Mutating a nanobody against an ABM domain-containing protein

A methionine, long, flexible and greasy, lies on a helix of this ABM domain-containing protein, within reach of two of the nanobody's binding loops. None of these nanobodies has been made or assayed, so every structure and outcome here is computed.

The target: MEKVMVYFDMPGVSGEQYDQVWRDLRESGNPTPKGLLHHAAAPTPNSWLVVDVWESEDDFKEFGKTLMPILEKNGFPKGDPVILPLHNMYVSSALHEYESKI

The starting nanobody: EVQLVESGGGLVQPGGSLRLSCAASGFTSSIHTTAWFRQAPGKEREGVSGIVSFIDYTYYADSVKGRFTISSDNAKNTVYLQMNSLRPEDTAVYYCARVNGFLFQMFNPEDYDYWGKGTLVTVSS

The two are predicted to dock like this:
Amino acid sequence: MEKVMVYFDMPGVSGEQYDQVWRDLRESGNPTPKGLLHHAAAPTPNSWLVVDVWESEDDFKEFGKTLMPILEKNGFPKGDPVILPLHNMYVSSALHEYESKI
Amino acid sequence: EVQLVESGGGLVQPGGSLRLSCAASGFTSSIHTTAWFRQAPGKEREGVSGIVSFIDYTYYADSVKGRFTISSDNAKNTVYLQMNSLRPEDTAVYYCARVNGFLFQMFNPEDYDYWGKGTLVTVSS
Repeated sequence: MEKVMVYFDMPGVSGEQYDQVWRDLRESGNPTPKGLLHHAAAPTPNSWLVVDVWESEDDFKEFGKTLMPILEKNGFPKGDPVILPLHNMYVSSALHEYESKI
Repeated sequence: EVQLVESGGGLVQPGGSLRLSCAASGFTSSIHTTAWFRQAPGKEREGVSGIVSFIDYTYYADSVKGRFTISSDNAKNTVYLQMNSLRPEDTAVYYCARVNGFLFQMFNPEDYDYWGKGTLVTVSS
């Protein structure tokens, strides 16, 4: 299976809405999605942007099933993810060093 | 050009079954939300069932839950609505609607960009 990068730009979504999704995930017993290798999120002027790296497209699909009712409950209007084959990823050795100490 | 074409409507007795098809063409995105809406004479259009095809996440109006089943055949670019145990109140024109991506609020007609022309379902003795 090929790793994928998922780009997810959600117009009108606020940081508070985004944070509530993670709280709901933790409360539902799903704090760490299977196959999520990297997650970064940031505001843009008119949206909330997420860039993920997943072990596989199938892992992203499975998480999508868990996420749908949570996004519905929190009033999200829509999303149009772009799924791309991962070509390259660099991980800083400083991050690896912190993980090794644990 | 993009098109949605419904088929499978007709006249059926109460308790009978019909299968509606929504064939899509001209769309470039494999990630979509497709829903069935219906409108009976003198009534407002209402949501019936929807599917987010990428993840096979399905949704049903309470009035049809347990009787209707939505499904997708992505290879044929077609969404189906299996309607069982039909009742006279299911009589309506059924419309297929589609939008690219995920909808998290399934039954707001304003969120759908593409609409079919509809297929008539009549449930009568």

Numbering runs sequentially along each chain, with no antibody scheme. The methionine is target M68. The binder's CDR2 lies along its helix, from E57 to P69, while CDR3 reaches the adjoining target loop, F76 to P81. Each mutant is built on the incumbent, the best design so far, and compared with it. Mutated residues always belong to the binder.

1. I55L changes a CDR2 residue resting against target K61, G64, K65 and M68. It is predicted to boost binding and becomes the incumbent. L55 keeps these neighbours except K65, and binder F102 now reaches target F8. Leucine branches farther from the backbone than isoleucine, which may suit the helix surface beside G64.

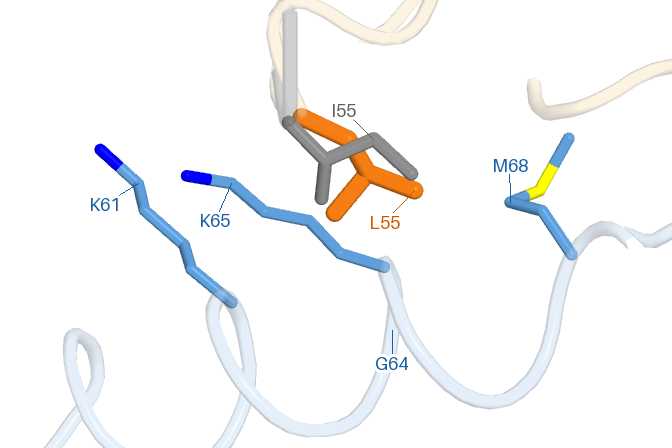
I55L beside target K61, G64, K65 and M68, with the old side chain gray, the new one orange and the target blue. Only one of the repeated predictions is pictured each time, with dashes for its possible hydrogen bonds; some don't hold up in repeat predictions, and the text doesn't count them.

2. In I31F+L55V+Q105I, I31 starts against target P81 and I83, L55 against the helix, and Q105 hydrogen-bonded to the backbone of target E72 and F76. The mutant is far less likely to bind, by the model. F31 trades I83 for F60, V55 loses K61 and M68, and I105 has no lasting contact. Isoleucine cannot replace glutamine's side-chain hydrogen bonds, one plausible cost among several.

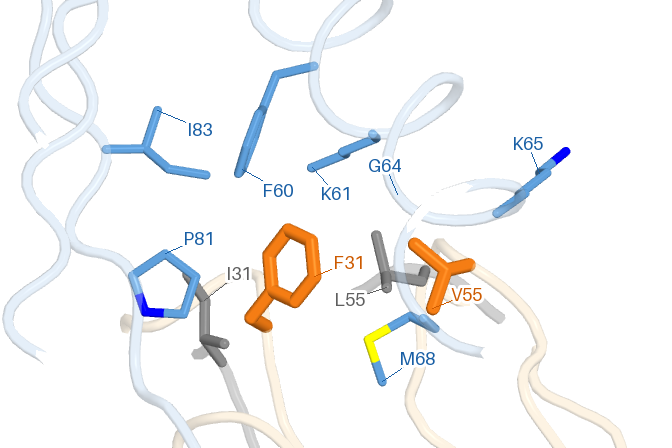
L55V and I31F among target F60, K61, G64, K65, M68, P81 and I83.

3. F102L+L103Q+F104Y reworks CDR3. F102 touches target F8 and P81 and pairs backbones with G79, L103 only grazes the target, and F104 nestles among M68, L71 and F76 through G79. Predicted binding gets a boost, and all three mutations carry forward. L102 keeps G79 and P81, Q103 stays peripheral, and Y104 fills the same pocket, though without the backbone hydrogen bond to P77. These contacts do not explain the gain or single out a mutation.

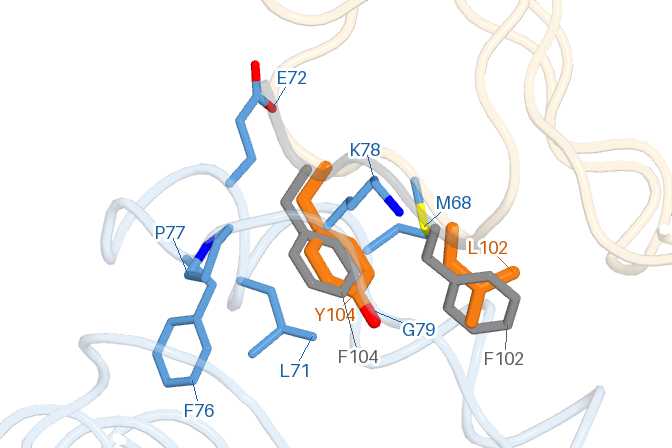
F104Y and F102L with target M68, L71, E72 and F76 through G79.

4. L55I+L102F+Q105G alters the contacts with the target helix, with G79 and P81, and with E72 and F76, respectively. The model finds binding much less likely and cannot place the nanobody reliably. Since I55 and F102 both worked in the starting pose, suspicion falls on the loss of Q105, though it is not isolated.

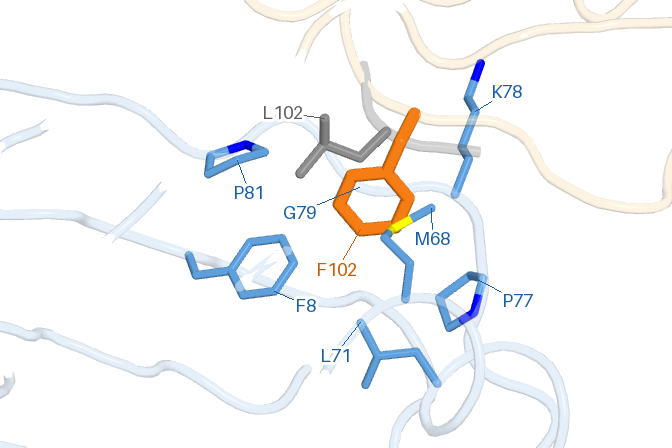
L102F near target F8, M68, L71, K78, G79 and P81.

5. N100G removes the side chain of a CDR3 residue whose backbone hydrogen-bonds to target K78. Predicted binding is essentially unchanged, so the incumbent stays. G100 makes the same bond, suggesting that the asparagine side chain adds little.

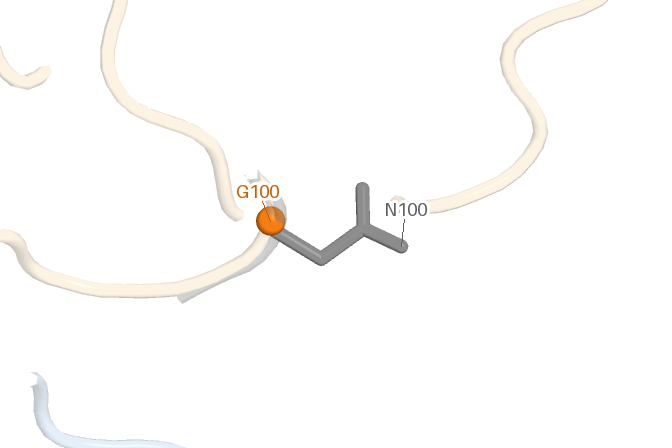
N100G, with no target residue close enough to be drawn.

6. Y57K+V99I+G101N replaces a tyrosine lying over target K65, M68 and P69, a valine against K78, and a glycine skimming G79 and D80. This is predicted to diminish binding sharply, and no dependable pose emerges. Lysine gives up a flat ring and brings positive charge toward K65, but either CDR3 mutation could also contribute.

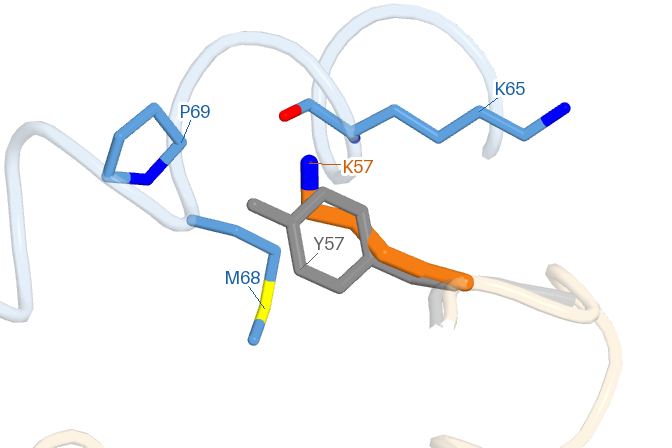
Y57K overlaid on the incumbent's pose, beside target K65, M68 and P69.

7. F54S+Y104V+Q105K changes the ring against target E57, F60, K61 and I83, the ring in the pocket by M68, and the glutamine bonded to E72 and F76. By the model, binding becomes far less likely, with no settled arrangement of the chains. Serine and valine probably leave much of the rings' space empty.

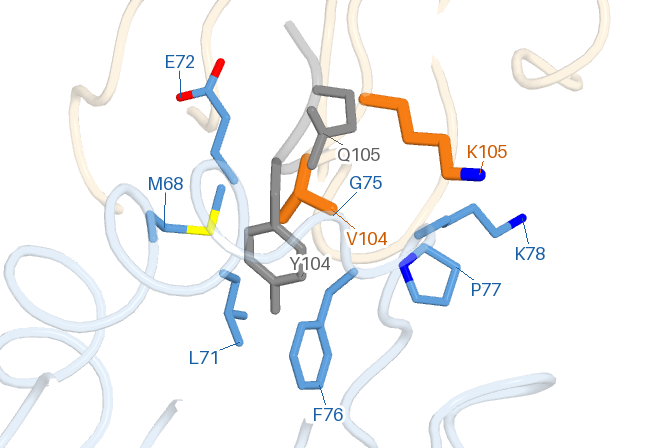
Y104V and Q105K with target M68, L71, E72 and G75 through K78.

8. In F54Y+N100G+D111E, F54 starts against target E57, F60, K61 and I83, N100 bonds to K78 through its backbone, and D111 has no regular target partner. The mutant is more likely to bind, by the model, and takes over as incumbent. Y54 keeps the ring's contacts and adds a hydrogen bond to E57. That is an attractive explanation, since N100G alone was neutral and E111 stays off the target, but F54Y is not tested separately.

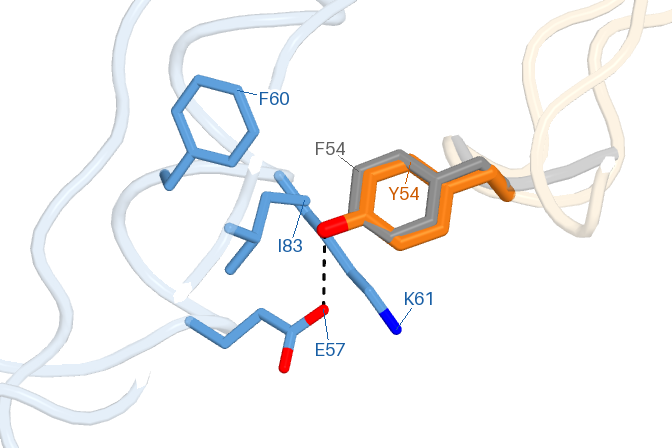
F54Y beside target E57, F60, K61 and I83.

9. Y54K+G101T+Q103Y changes the tyrosine bonded to target E57 and two light contacts, G101 by G79 and D80, and Q103 by M68 and K78. Predicted binding diminishes greatly, and the pose is uncertain. Lysine might pair with E57, but it lacks a ring and would sit near K61. Threonine may also crowd the CDR3 loop.

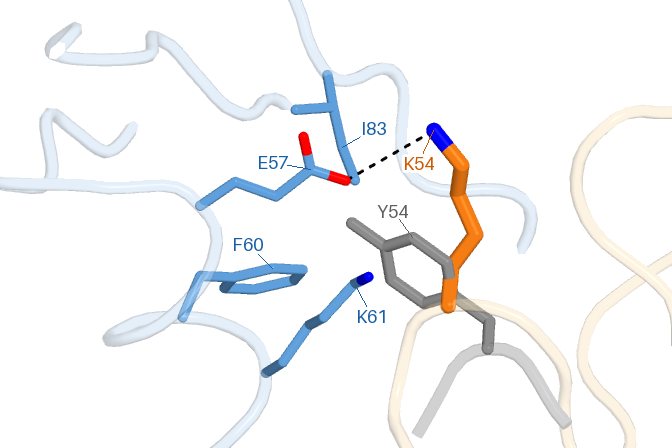
Y54K among target E57, F60, K61 and I83.

10. Y57S+Y59G+L102Y replaces Y57 over target K65, M68 and P69, Y59 at the fringe of E72, and L102 by G79 and P81. Binding is much less likely in the model, which finds no trustworthy pose. Stripping two rings from CDR2 plausibly uncovers the helix, while the effect of Y102 cannot be separated.

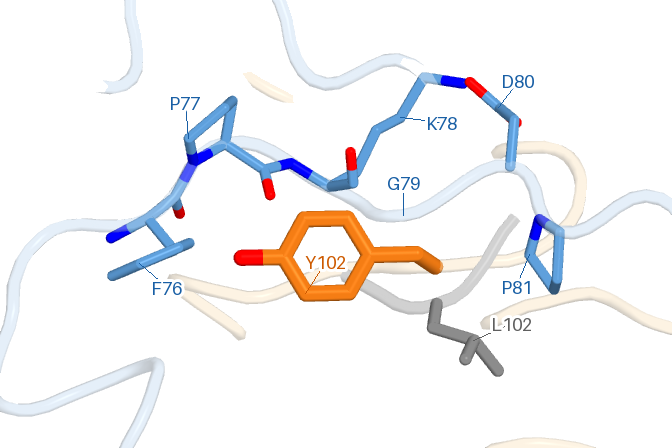
L102Y overlaid on the incumbent's pose, along target F76 through P81.

11. G101E+L102T+Y104E alters the residues facing target D80, P81 and the pocket by M68, respectively. The combination is predicted to diminish binding severely, leaving no credible complex. Glutamate at 104 would bury a charge among hydrophobic groups, and at 101 it could repel D80.

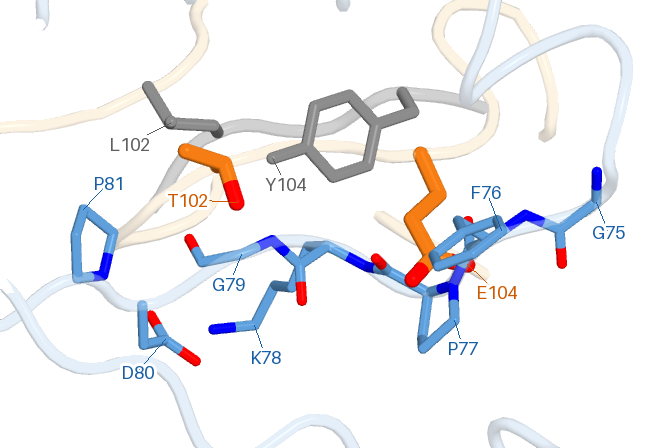
Y104E and L102T overlaid on the incumbent's pose, along target G75 through P81.

12. G101R acts alone on the glycine that brushes target G79 and D80. The mutant is far less likely to bind, by the model. R101 lies against target K78, positive beside positive, and binder V99 and G100 both lose their hold on that lysine. Bulk and repulsion probably act together.

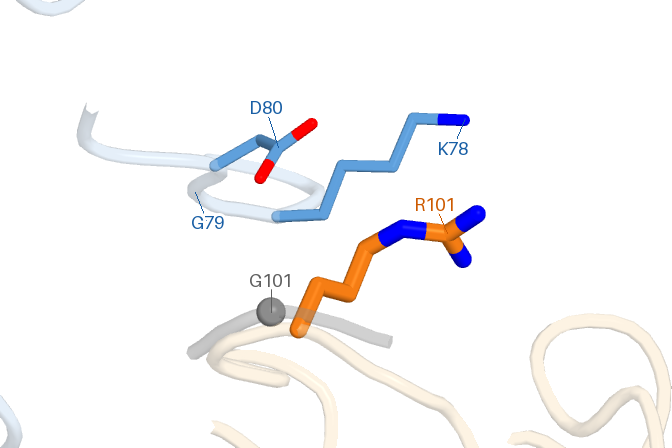
G101R near target K78, G79 and D80.

13. Y104H changes only the ring seated among target M68, L71 and F76 through G79. Predicted binding diminishes steeply, and the nanobody can no longer be positioned with confidence. Phenylalanine and tyrosine both fit here, so histidine is probably too small and polar for the pocket.

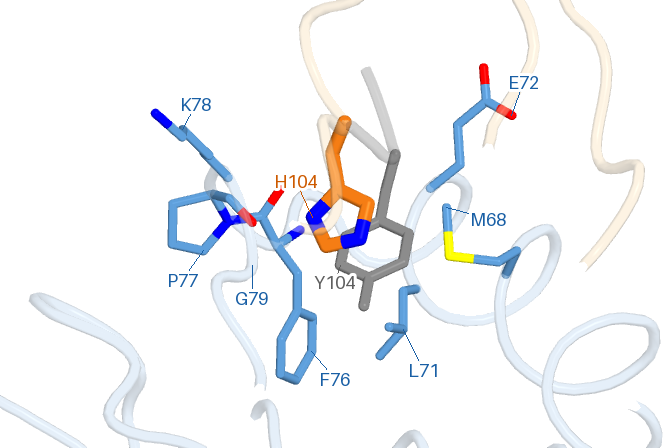
Y104H with target M68, L71, E72 and F76 through G79.

14. Y54P+L102I+Y104H alters the contacts at target E57 and F60, at G79 and P81, and in the pocket. The model rates binding far less likely and offers no firm pose. Y104H did as much alone, so little can be learned about the other two mutations.

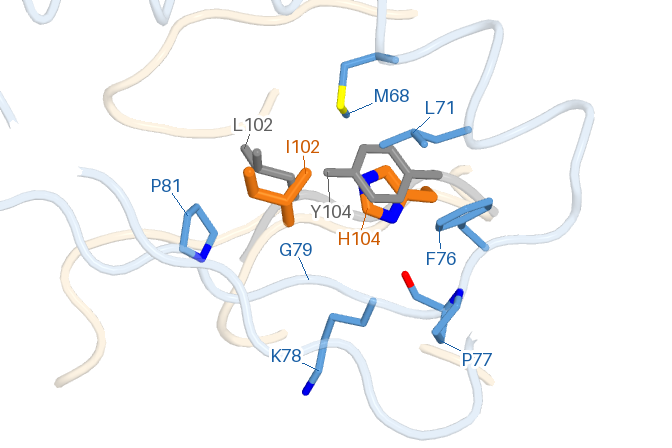
Y104H and L102I near target M68, L71, F76 through G79, and P81.

15. Y57A trims the ring covering target K65, M68 and P69 to a methyl group. It is predicted to diminish binding, plainly but not drastically. A57 makes no lasting contact, while binder Y59 now touches M68. That substitute apparently cannot repay the lost coverage.

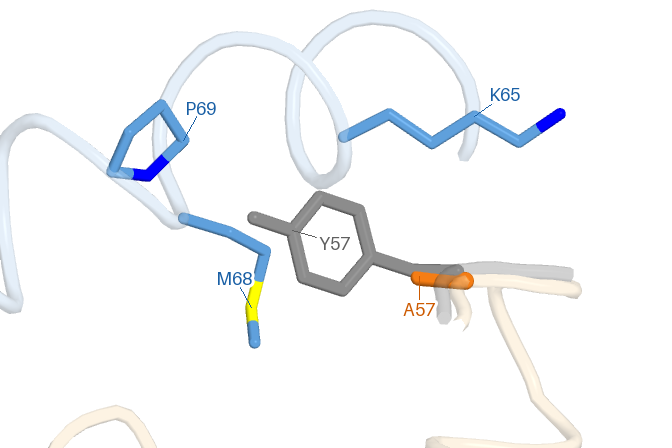
Y57A beside target K65, M68 and P69.

16. In Y54R+Y59V+L102S, Y54 starts bonded to target E57 and against F60, K61 and I83, Y59 grazes E72, and L102 meets G79 and P81. By the model, this mutant is much less likely to bind. R54 forms a salt bridge with E57 but loses F60, V59 is out of contact, and S102 keeps the G79 bond but loses P81. Binder L55 also leaves K61 and G64. The new charge pair seems unable to offset the lost packing.

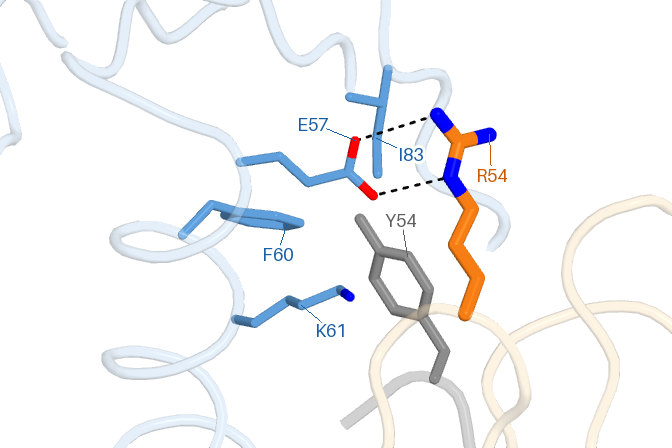
Y54R among target E57, F60, K61 and I83.

17. G101Y puts a ring on the glycine skirting target G79 and D80. Binding is less likely, by the model. Y101 lies against K78, G79 and D80, but V99 and G100 again lose K78, and Y104 loses P77. A large side chain here seems to displace its neighbours even without a charge.

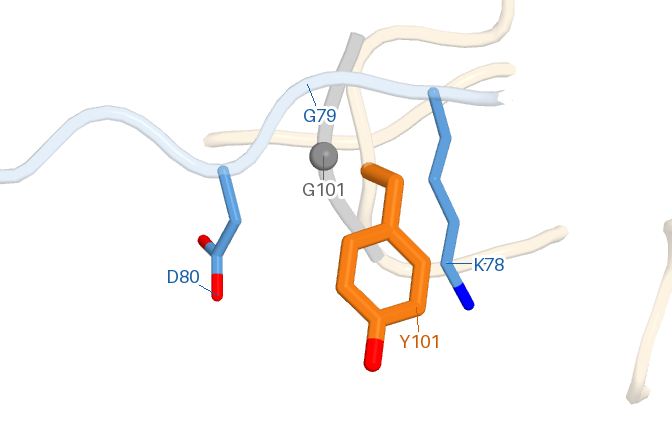
G101Y near target K78, G79 and D80.

18. Y54M replaces the ring that bonds to target E57 and rests on F60, K61 and I83. It is predicted to diminish binding greatly, with no reliable pose. Phenylalanine served here without a hydroxyl, so the missing hydrogen bond is unlikely to be the whole cause. The flat, rigid ring probably matters.

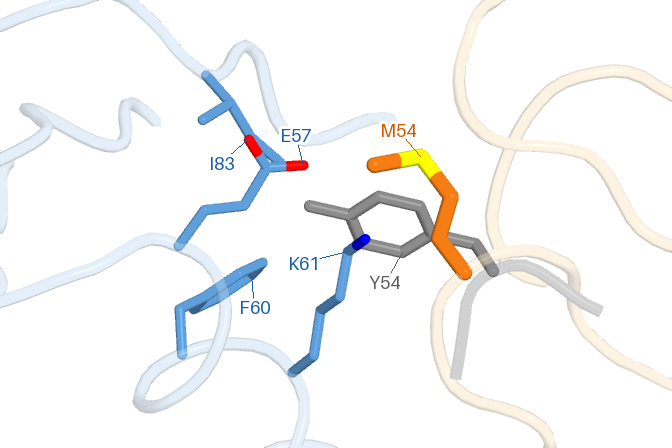
Y54M beside target E57, F60, K61 and I83.

The best design is mutant 8, carrying F54Y+I55L+N100G+F102L+L103Q+F104Y+D111E. By the model, it is far more likely to bind than the starting nanobody, and its interface is predicted with confidence.

Its sequence: EVQLVESGGGLVQPGGSLRLSCAASGFTSSIHTTAWFRQAPGKEREGVSGIVSYLDYTYYADSVKGRFTISSDNAKNTVYLQMNSLRPEDTAVYYCARVGGLQYQMFNPEEYDYWGKGTLVTVSS

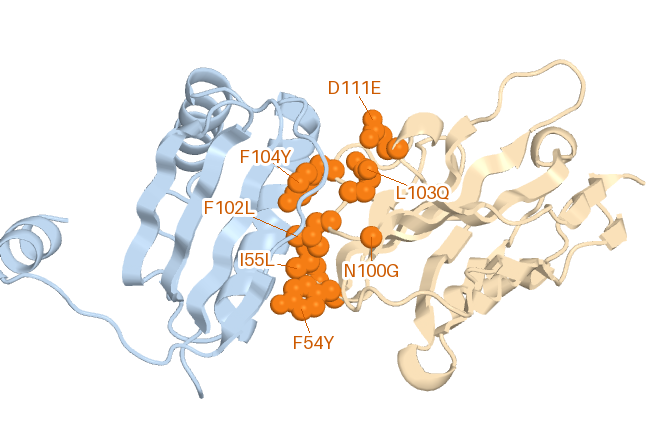
The whole final complex, with the target pale blue, the binder pale orange and the side chains that differ from the start as orange spheres.

For this target, the predictions favor two aromatic anchors. Tyrosine at binder 104 fills the pocket formed by target M68, L71 and the F76 to G79 loop, and tyrosine at 54 meets F60, K61 and I83 while hydrogen-bonding to E57. Phenylalanine is workable at both. Along the helix, the model prefers leucine at 55 and tyrosine over alanine at 57, both touching M68.

Along the target loop, the favored design uses backbone hydrogen bonds from binder 100 to K78 and from 102 to G79, with V99 against K78, L102 against P81 and glycine at 101. Q105 bonds to the backbone of E72 and F76 and looks worth keeping, though it was only changed alongside other residues. The predictions argue against histidine at 104, losing the ring at 54 or 57, and bulk at 101, especially with a positive charge next to target K78.